# Changes to a minibinder and their predicted effects on recognition

The target is the NADH:ubiquinone oxidoreductase intermediate-associated protein 30 domain-containing protein of Caenispirillum salinarum.

Target sequence: MLITDVATGEGLVPAGQWYVATDQVMGGVSEGGAVVEHVEGRAALRLTGEVSSANNGGFLLLGCRFGREVDASGFSGLEVDVRGLGGGYVLSLRTADLSRPWQSYRAPLQAGDGAWHRLPVPFSAFTPNKTDARLDPARLMRLAIVATEKDAPADVALSRIAFID

Starting binder sequence: MLTEEEKEALKWFKRESEEFAKRNGLKPKAVPGGIVVLLESNKLDKFYEEIKNKSDYAKLFEKVIDEYDIPID

Backbone model:
Amino acid sequence: MLITDVATGEGLVPAGQWYVATDQVMGGVSEGGAVVEHVEGRAALRLTGEVSSANNGGFLLLGCRFGREVDASGFSGLEVDVRGLGGGYVLSLRTADLSRPWQSYRAPLQAGDGAWHRLPVPFSAFTPNKTDARLDPARLMRLAIVATEKDAPADVALSRIAFID
Amino acid sequence: MLTEEEKEALKWFKRESEEFAKRNGLKPKAVPGGIVVLLESNKLDKFYEEIKNKSDYAKLFEKVIDEYDIPID
């Protein structure tokens, strides 16, 4: 089930509906933005910026909301076509059963060598953050790519993301 | 991006969380906008239950964290 394909415009969430958040919303000084552009021959949504720990900050993210509960229980995980530089990239999932907005599920995203990869990220690779609940892939609400490498540049490009078997 | 009311809610939450940490002998990790180390001590839910009815700012804080998908470690 296709979430976003930047080149075709197909999927649950158009590339233009993805959003950027920085720690500036909370007084941090990280800077960044996202554009749709060609990156090494692919149409991609590219997040670039500087992650700063100043003022107790430390993140940039590129997120999407499904706008409804999405049932991906028939799938084993995500497939992500991604290119980036550096470390500290993670995927974040949130589900409808979570009772607090600070709860999530996180998986590493190994995207830092400057090459395009088609990475499988199984649901089993996601670990709970601030919750004891197991990830329920039947009740997905939103997804983000988070740059967390403090005091480092962030450069990550997404061309396609889907649920896969 | 944040409204002035949303900015005030973040400041309010920060002050409340700092006071709670002080009363309980906790050493909070400061984060922008007032989210504190209570997340790491499993005391965040207890703190939030204490303050959620003190002000309409509590719900506005939840909305901001949710709207911007703010990662809390």

All structures and binding effects described here, however plausible, are computed rather than measured.

Step 1. Y48V replaces a tyrosine in binder helix 3 that rests against target Arg100 and Trp102. The variant is predicted to bind less avidly than its parent, the starting design, and is dropped. It cannot be placed reliably on the target; valine is probably too short to cover these side chains.

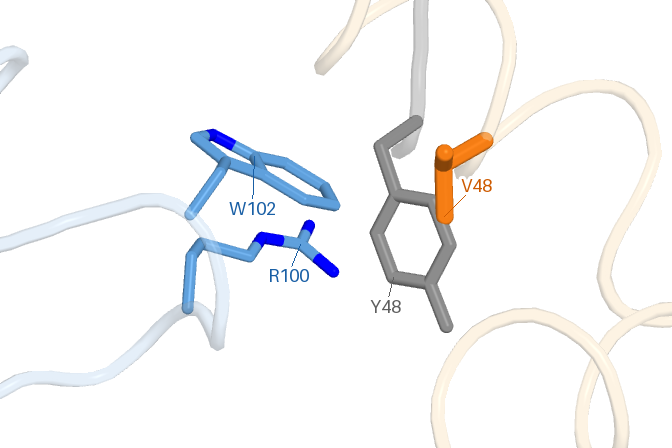
Y48V beside target Arg100 and Trp102, with the old side chain gray, the new one orange and target residues blue. Each close-up shows one of several predicted models, with close polar atoms joined by dashes; only those that persist from model to model count as bonds in the text.

Step 2. E62R and D66R alter helix 4, and I70L the tail after it. Glu62 and Asp66 touch target Pro101, Asp66 pairs with target Arg94 and Arg142, and Ile70 meets target Val25, Met26 and Phe59. The variant is modelled as a far worse binder than the parent. Its placement is uncertain. Repulsion between arginines is plausible, though no change is tested alone.

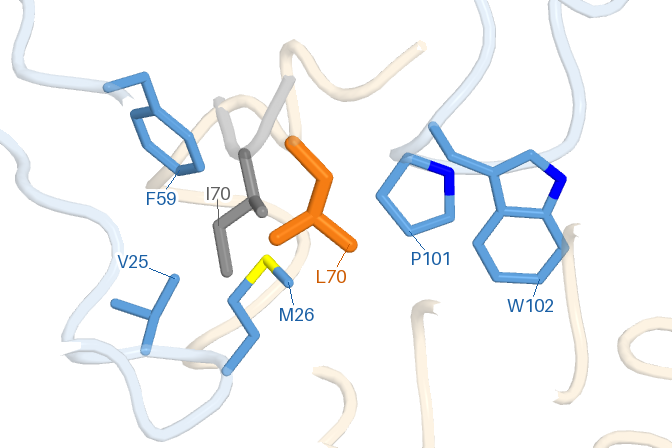
I70L with target Val25, Met26, Phe59, Pro101 and Trp102.

Step 3. E40N, I65V, P71Q and D73N span helix 2, helix 4 and the tail. On the target, Glu40 grazes Lys130, Ile65 touches Pro101, Pro71 touches Phe59, and Asp73 bonds to Arg106 and Lys130. Against the parent, predicted binding is tighter, and all four changes are kept. Val65 reaches target Trp102 as well as Pro101, while Gln71 adds target Leu61 and a hydrogen bond to Arg106. These gains may outweigh the loss of Asp73's salt bridge.

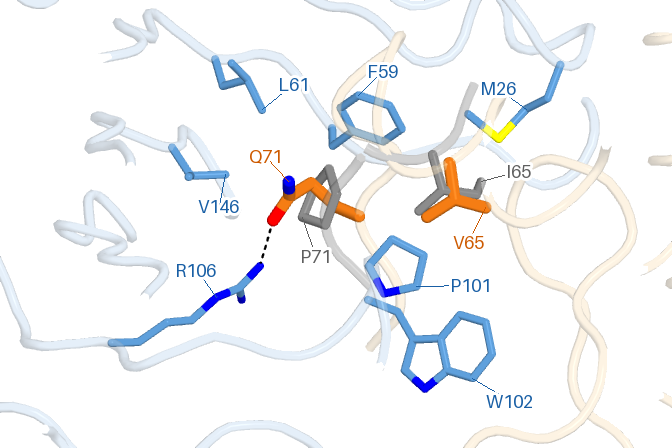
P71Q and I65V with target Phe59, Leu61, Pro101, Trp102 and Arg106.

Step 4. P32N, N42M and I72F alter binder loops. Pro32 lies against target Met26 and Phe59, Asn42 brushes target Asp132, and Ile72 meets target Trp102. The variant is expected to bind more avidly and becomes the parent. Asn32 and Met42 make little contact, whereas Phe72 touches both target Trp102 and Lys130. Its broad ring may suit that surface, but the credit cannot be assigned.

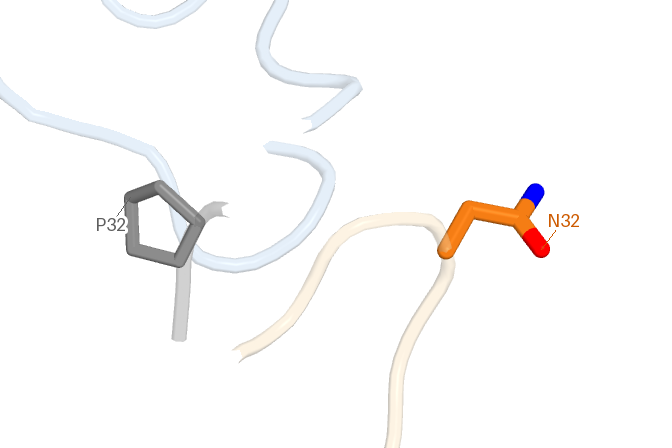
P32N, with the old binder laid onto the new pose and no target residue near enough to draw.

Step 5. L39A shortens a helix 2 residue whose backbone hydrogen-bonds to target Lys130. The variant is computed to be a better binder and is carried forward. Ala39 and Met42 now nestle against that lysine, and Asn40 hydrogen-bonds to it, while binder Ser41 and Leu44 release it. The smaller side chain probably lets this segment settle differently around the lysine.

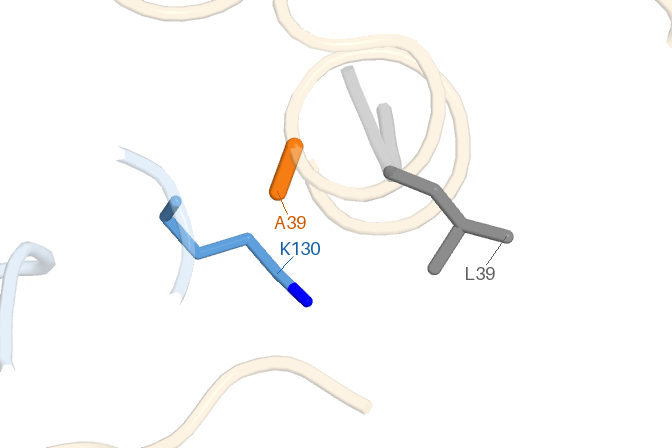
L39A beside target Lys130, with the old binder laid onto the new pose.

Step 6. A39Y, Q71V and N73F alter helix 2 and the tail. On the target, Ala39 touches Lys130, Gln71 touches Phe59 and Leu61, and both Gln71 and Asn73 hydrogen-bond to Arg106. Predicted binding is much weaker than the parent's. Phe73 finds target Gly58, Phe59 and Thr148, but both bonds to Arg106 vanish. Nonpolar replacements may leave that arginine poorly satisfied.

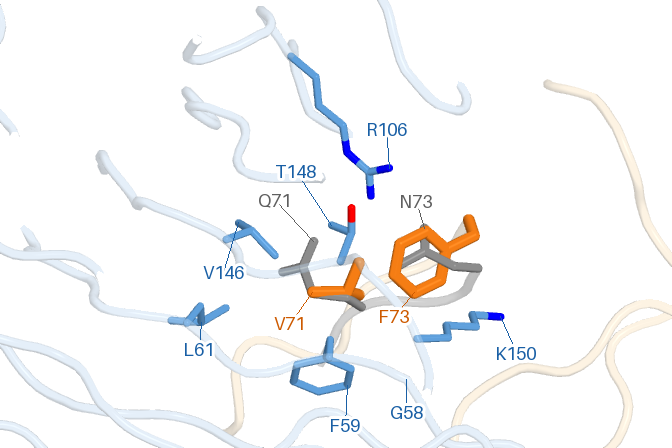
N73F and Q71V with target Gly58, Phe59, Leu61, Arg106 and Thr148.

Step 7. N40E, I70M and Q71E affect the same regions. Asn40 bonds to target Lys130, Ile70 touches target Val25 and Met26, and Gln71 bonds to target Arg106. The variant is predicted to bind far less avidly than the parent. Met70 retains the isoleucine's contacts and Glu71 gains a salt bridge to target Arg106, yet binder positions 39 and 40 lose Lys130. That loss may matter, although the contacts do not clearly explain so large a decline.

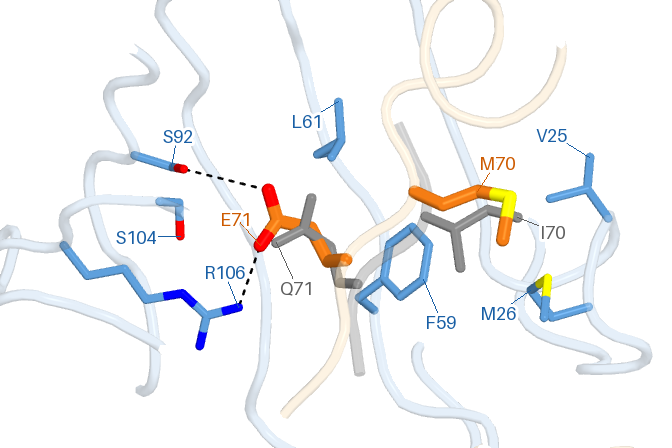
Q71E and I70M with target Val25, Met26, Phe59, Leu61, Ser92 and Arg106.

Step 8. Y48D puts an acid in place of the helix 3 ring lying on target Arg100 and Trp102. The variant is modelled as a far worse binder than the parent. No dependable pose emerges. As with valine, the missing aromatic surface is the likely cause, and a charge opposite to the arginine's appears to be no substitute.

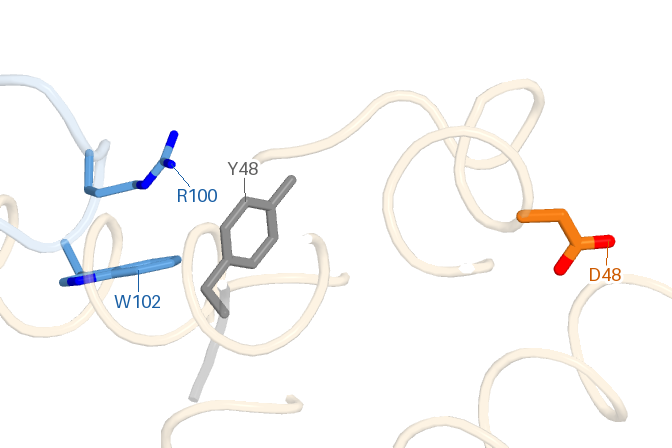
Y48D laid onto the earlier design's pose, beside target Arg100 and Trp102.

Step 9. L2F, A39Y, F61M and F72W alter the N-terminus, helix 2, helix 4 and the tail, where the old residues touch target Val25, Lys130, Met26 and Trp102, respectively. Against the parent, computed binding is much weaker. Phe2 and Trp72 keep their partners, but Tyr39 and Met61 have no lasting contact, and Asn40 loses its bond to target Lys130. Bulk at position 39 is a suspect shared with step 6.

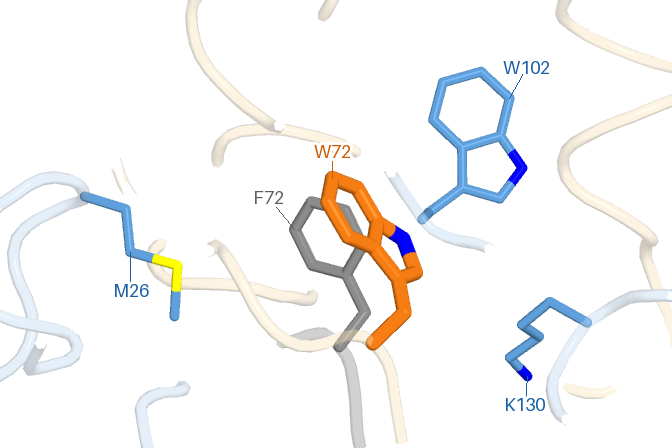
F72W with target Met26, Trp102 and Lys130.

Step 10. G33E and V36K replace helix 2 residues that skim target Asn56, and Y68H replaces a helix 4 ring on target Val25. The variant is expected to bind more avidly and becomes the parent. Glu33 leans on target Asn56, and Lys36 hydrogen-bonds to that side chain and to the target backbone at Asn56 and Gly57. His68 stays on target Val25, while binder Asp69 gains salt bridges to target Arg65 and Arg94. Longer polar side chains plausibly help by reaching the target's Asn56 loop.

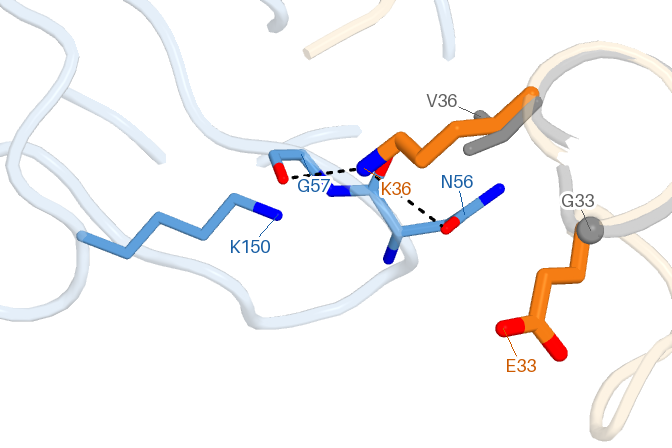
V36K and G33E with target Asn56, Gly57 and Lys150.

Step 11. I35V, L44F, F61Y and E62P span helices 2 to 4. On the target, Ile35 grazes Met26, Leu44 touches Trp102, Phe61 touches Met26, and Glu62 touches Pro101 and pairs with Arg100. The variant is predicted to be a far worse binder than the parent. Tyr61 shifts to target Trp102, and Pro62 cannot keep the salt bridge. Proline, lacking a backbone amide hydrogen, may also disturb helix 4.

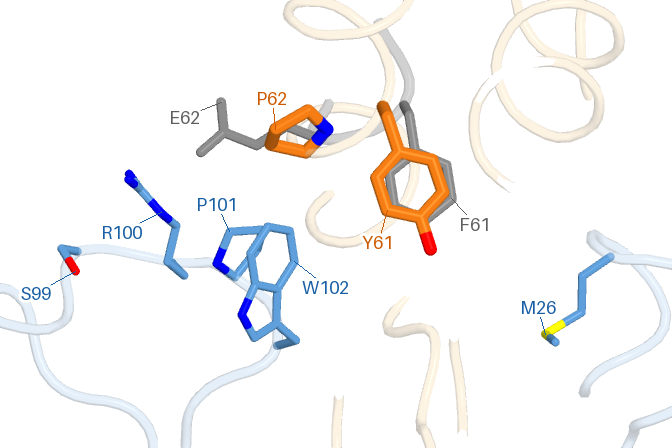
E62P and F61Y with target Met26, Arg100, Pro101 and Trp102.

Step 12. M1G and K43L replace N-terminal and helix 3 residues without stable target contacts, and H68Y restores tyrosine where histidine meets target Val25. Predicted binding is about the same, so the parent stays. Tyr68 holds that contact, though binder Asp69 loses its salt bridges to target Arg65, Arg94 and Arg142. Either ring seems acceptable, and those bridges may matter less than they appear to.

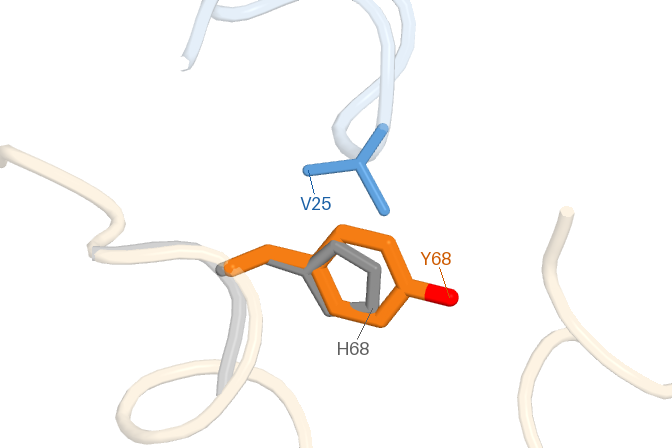
H68Y beside target Val25.

Step 13. S41K, Y48V and H68Y come together. Ser41 in helix 2 has no steady partner, Tyr48 covers target Arg100 and Trp102, and His68 touches target Val25. The variant is expected to bind far less avidly than the parent. Val48 makes no lasting contact, and binder Ala39, Asn40 and Met42 all lose target Lys130. Step 1 implicates the valine, and Lys41 might additionally repel the target lysine.

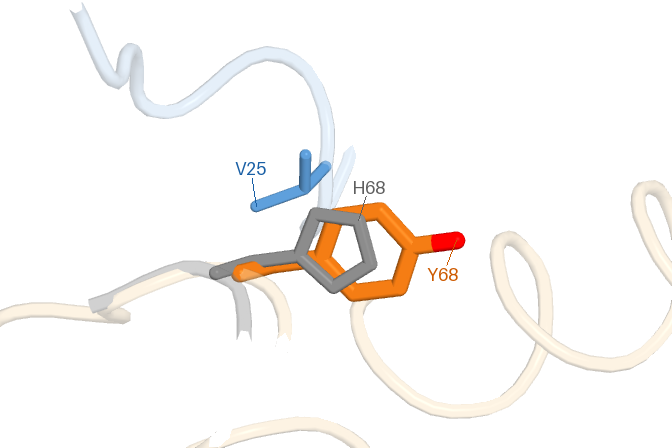
H68Y with target Val25.

Step 14. F13M replaces a helix 1 residue that has no persistent target contact. The variant is modelled as about as good a binder as the parent, which is retained. Met13 also stays off the target, so exchanging these hydrophobic side chains probably matters little.

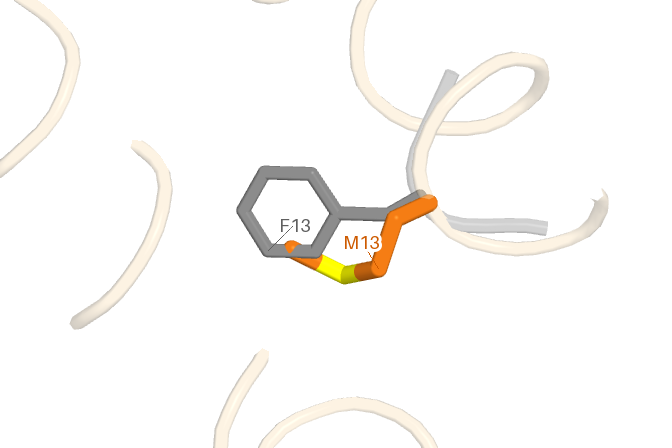
F13M, with no target residue near enough to draw.

Step 15. L10R and D45Q alter helices 1 and 3, and M42Y and D69Q alter loops. On the target, Leu10 touches Met26, Met42 touches Lys130 and Thr131, Asp45 bonds to Trp102 and Gln103, and Asp69 engages Tyr19, Leu61, Arg65, Arg94 and Arg142. Against the parent, predicted binding is much weaker. The complex cannot be modelled with confidence. Removing two acids and adding an arginine probably suits this basic surface poorly.

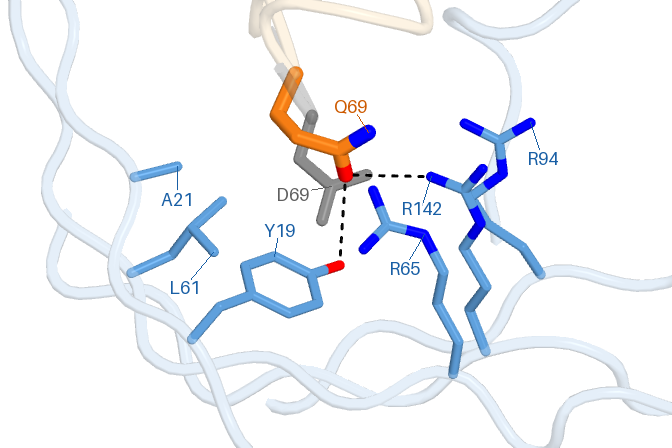
D69Q with target Tyr19, Leu61, Arg65, Arg94 and Arg142.

Step 16. A30S and F47A alter loop and helix 3 residues lacking steady target contacts, and H68Y changes the ring on target Val25. The variant is predicted to bind far less avidly than the parent. Binder Lys36 loses its bonds to the target backbone, and Asp45 its bond to target Trp102. Since Tyr68 is tolerated in step 12, one possibility is that Phe47 supports the binder's own fold.

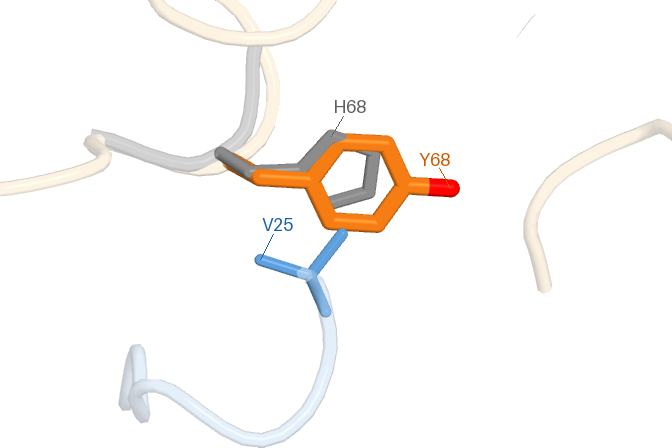
H68Y next to target Val25.

The best design is the one from step 10, carrying P32N, G33E, V36K, L39A, E40N, N42M, I65V, Y68H, P71Q, I72F and D73N. It is predicted to bind far better than the starting design, with a confidently modelled interface.

Final binder sequence: MLTEEEKEALKWFKRESEEFAKRNGLKPKAVNEGIKVLANSMKLDKFYEEIKNKSDYAKLFEKVVDEHDIQFN

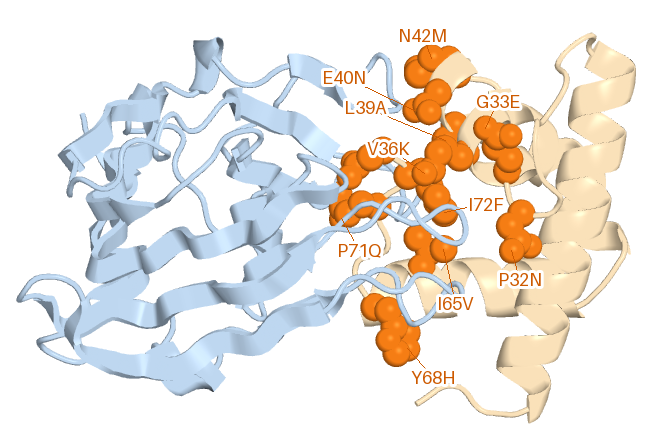
The final complex, with the target pale blue, the binder pale orange and side chains that differ from the start as orange spheres.

The predictions favor a binder that covers target Arg100, Pro101 and Trp102 with an aromatic Tyr48 and hydrophobic side chains at 44, 65 and 72. They also favor a small residue at 39, beside target Lys130. Positions 39 and 48 have the clearest support, because each is changed alone.

The remaining preferences are inferred from grouped changes and modelled contacts. Acids at binder positions 62, 66 and 69 face the target's arginines, and neutral amides at 71 and 73 bond to target Arg106. Long polar side chains at 33 and 36 reach the target's Asn56 loop, while nonpolar ones at 2, 10, 61 and 70 cover target Val25 and Met26. The predictions disfavor shrinking Tyr48 and, less certainly, adding bulk at 39, putting proline in helix 4, truncating Phe47, or trading interface acids for neutral or positive residues.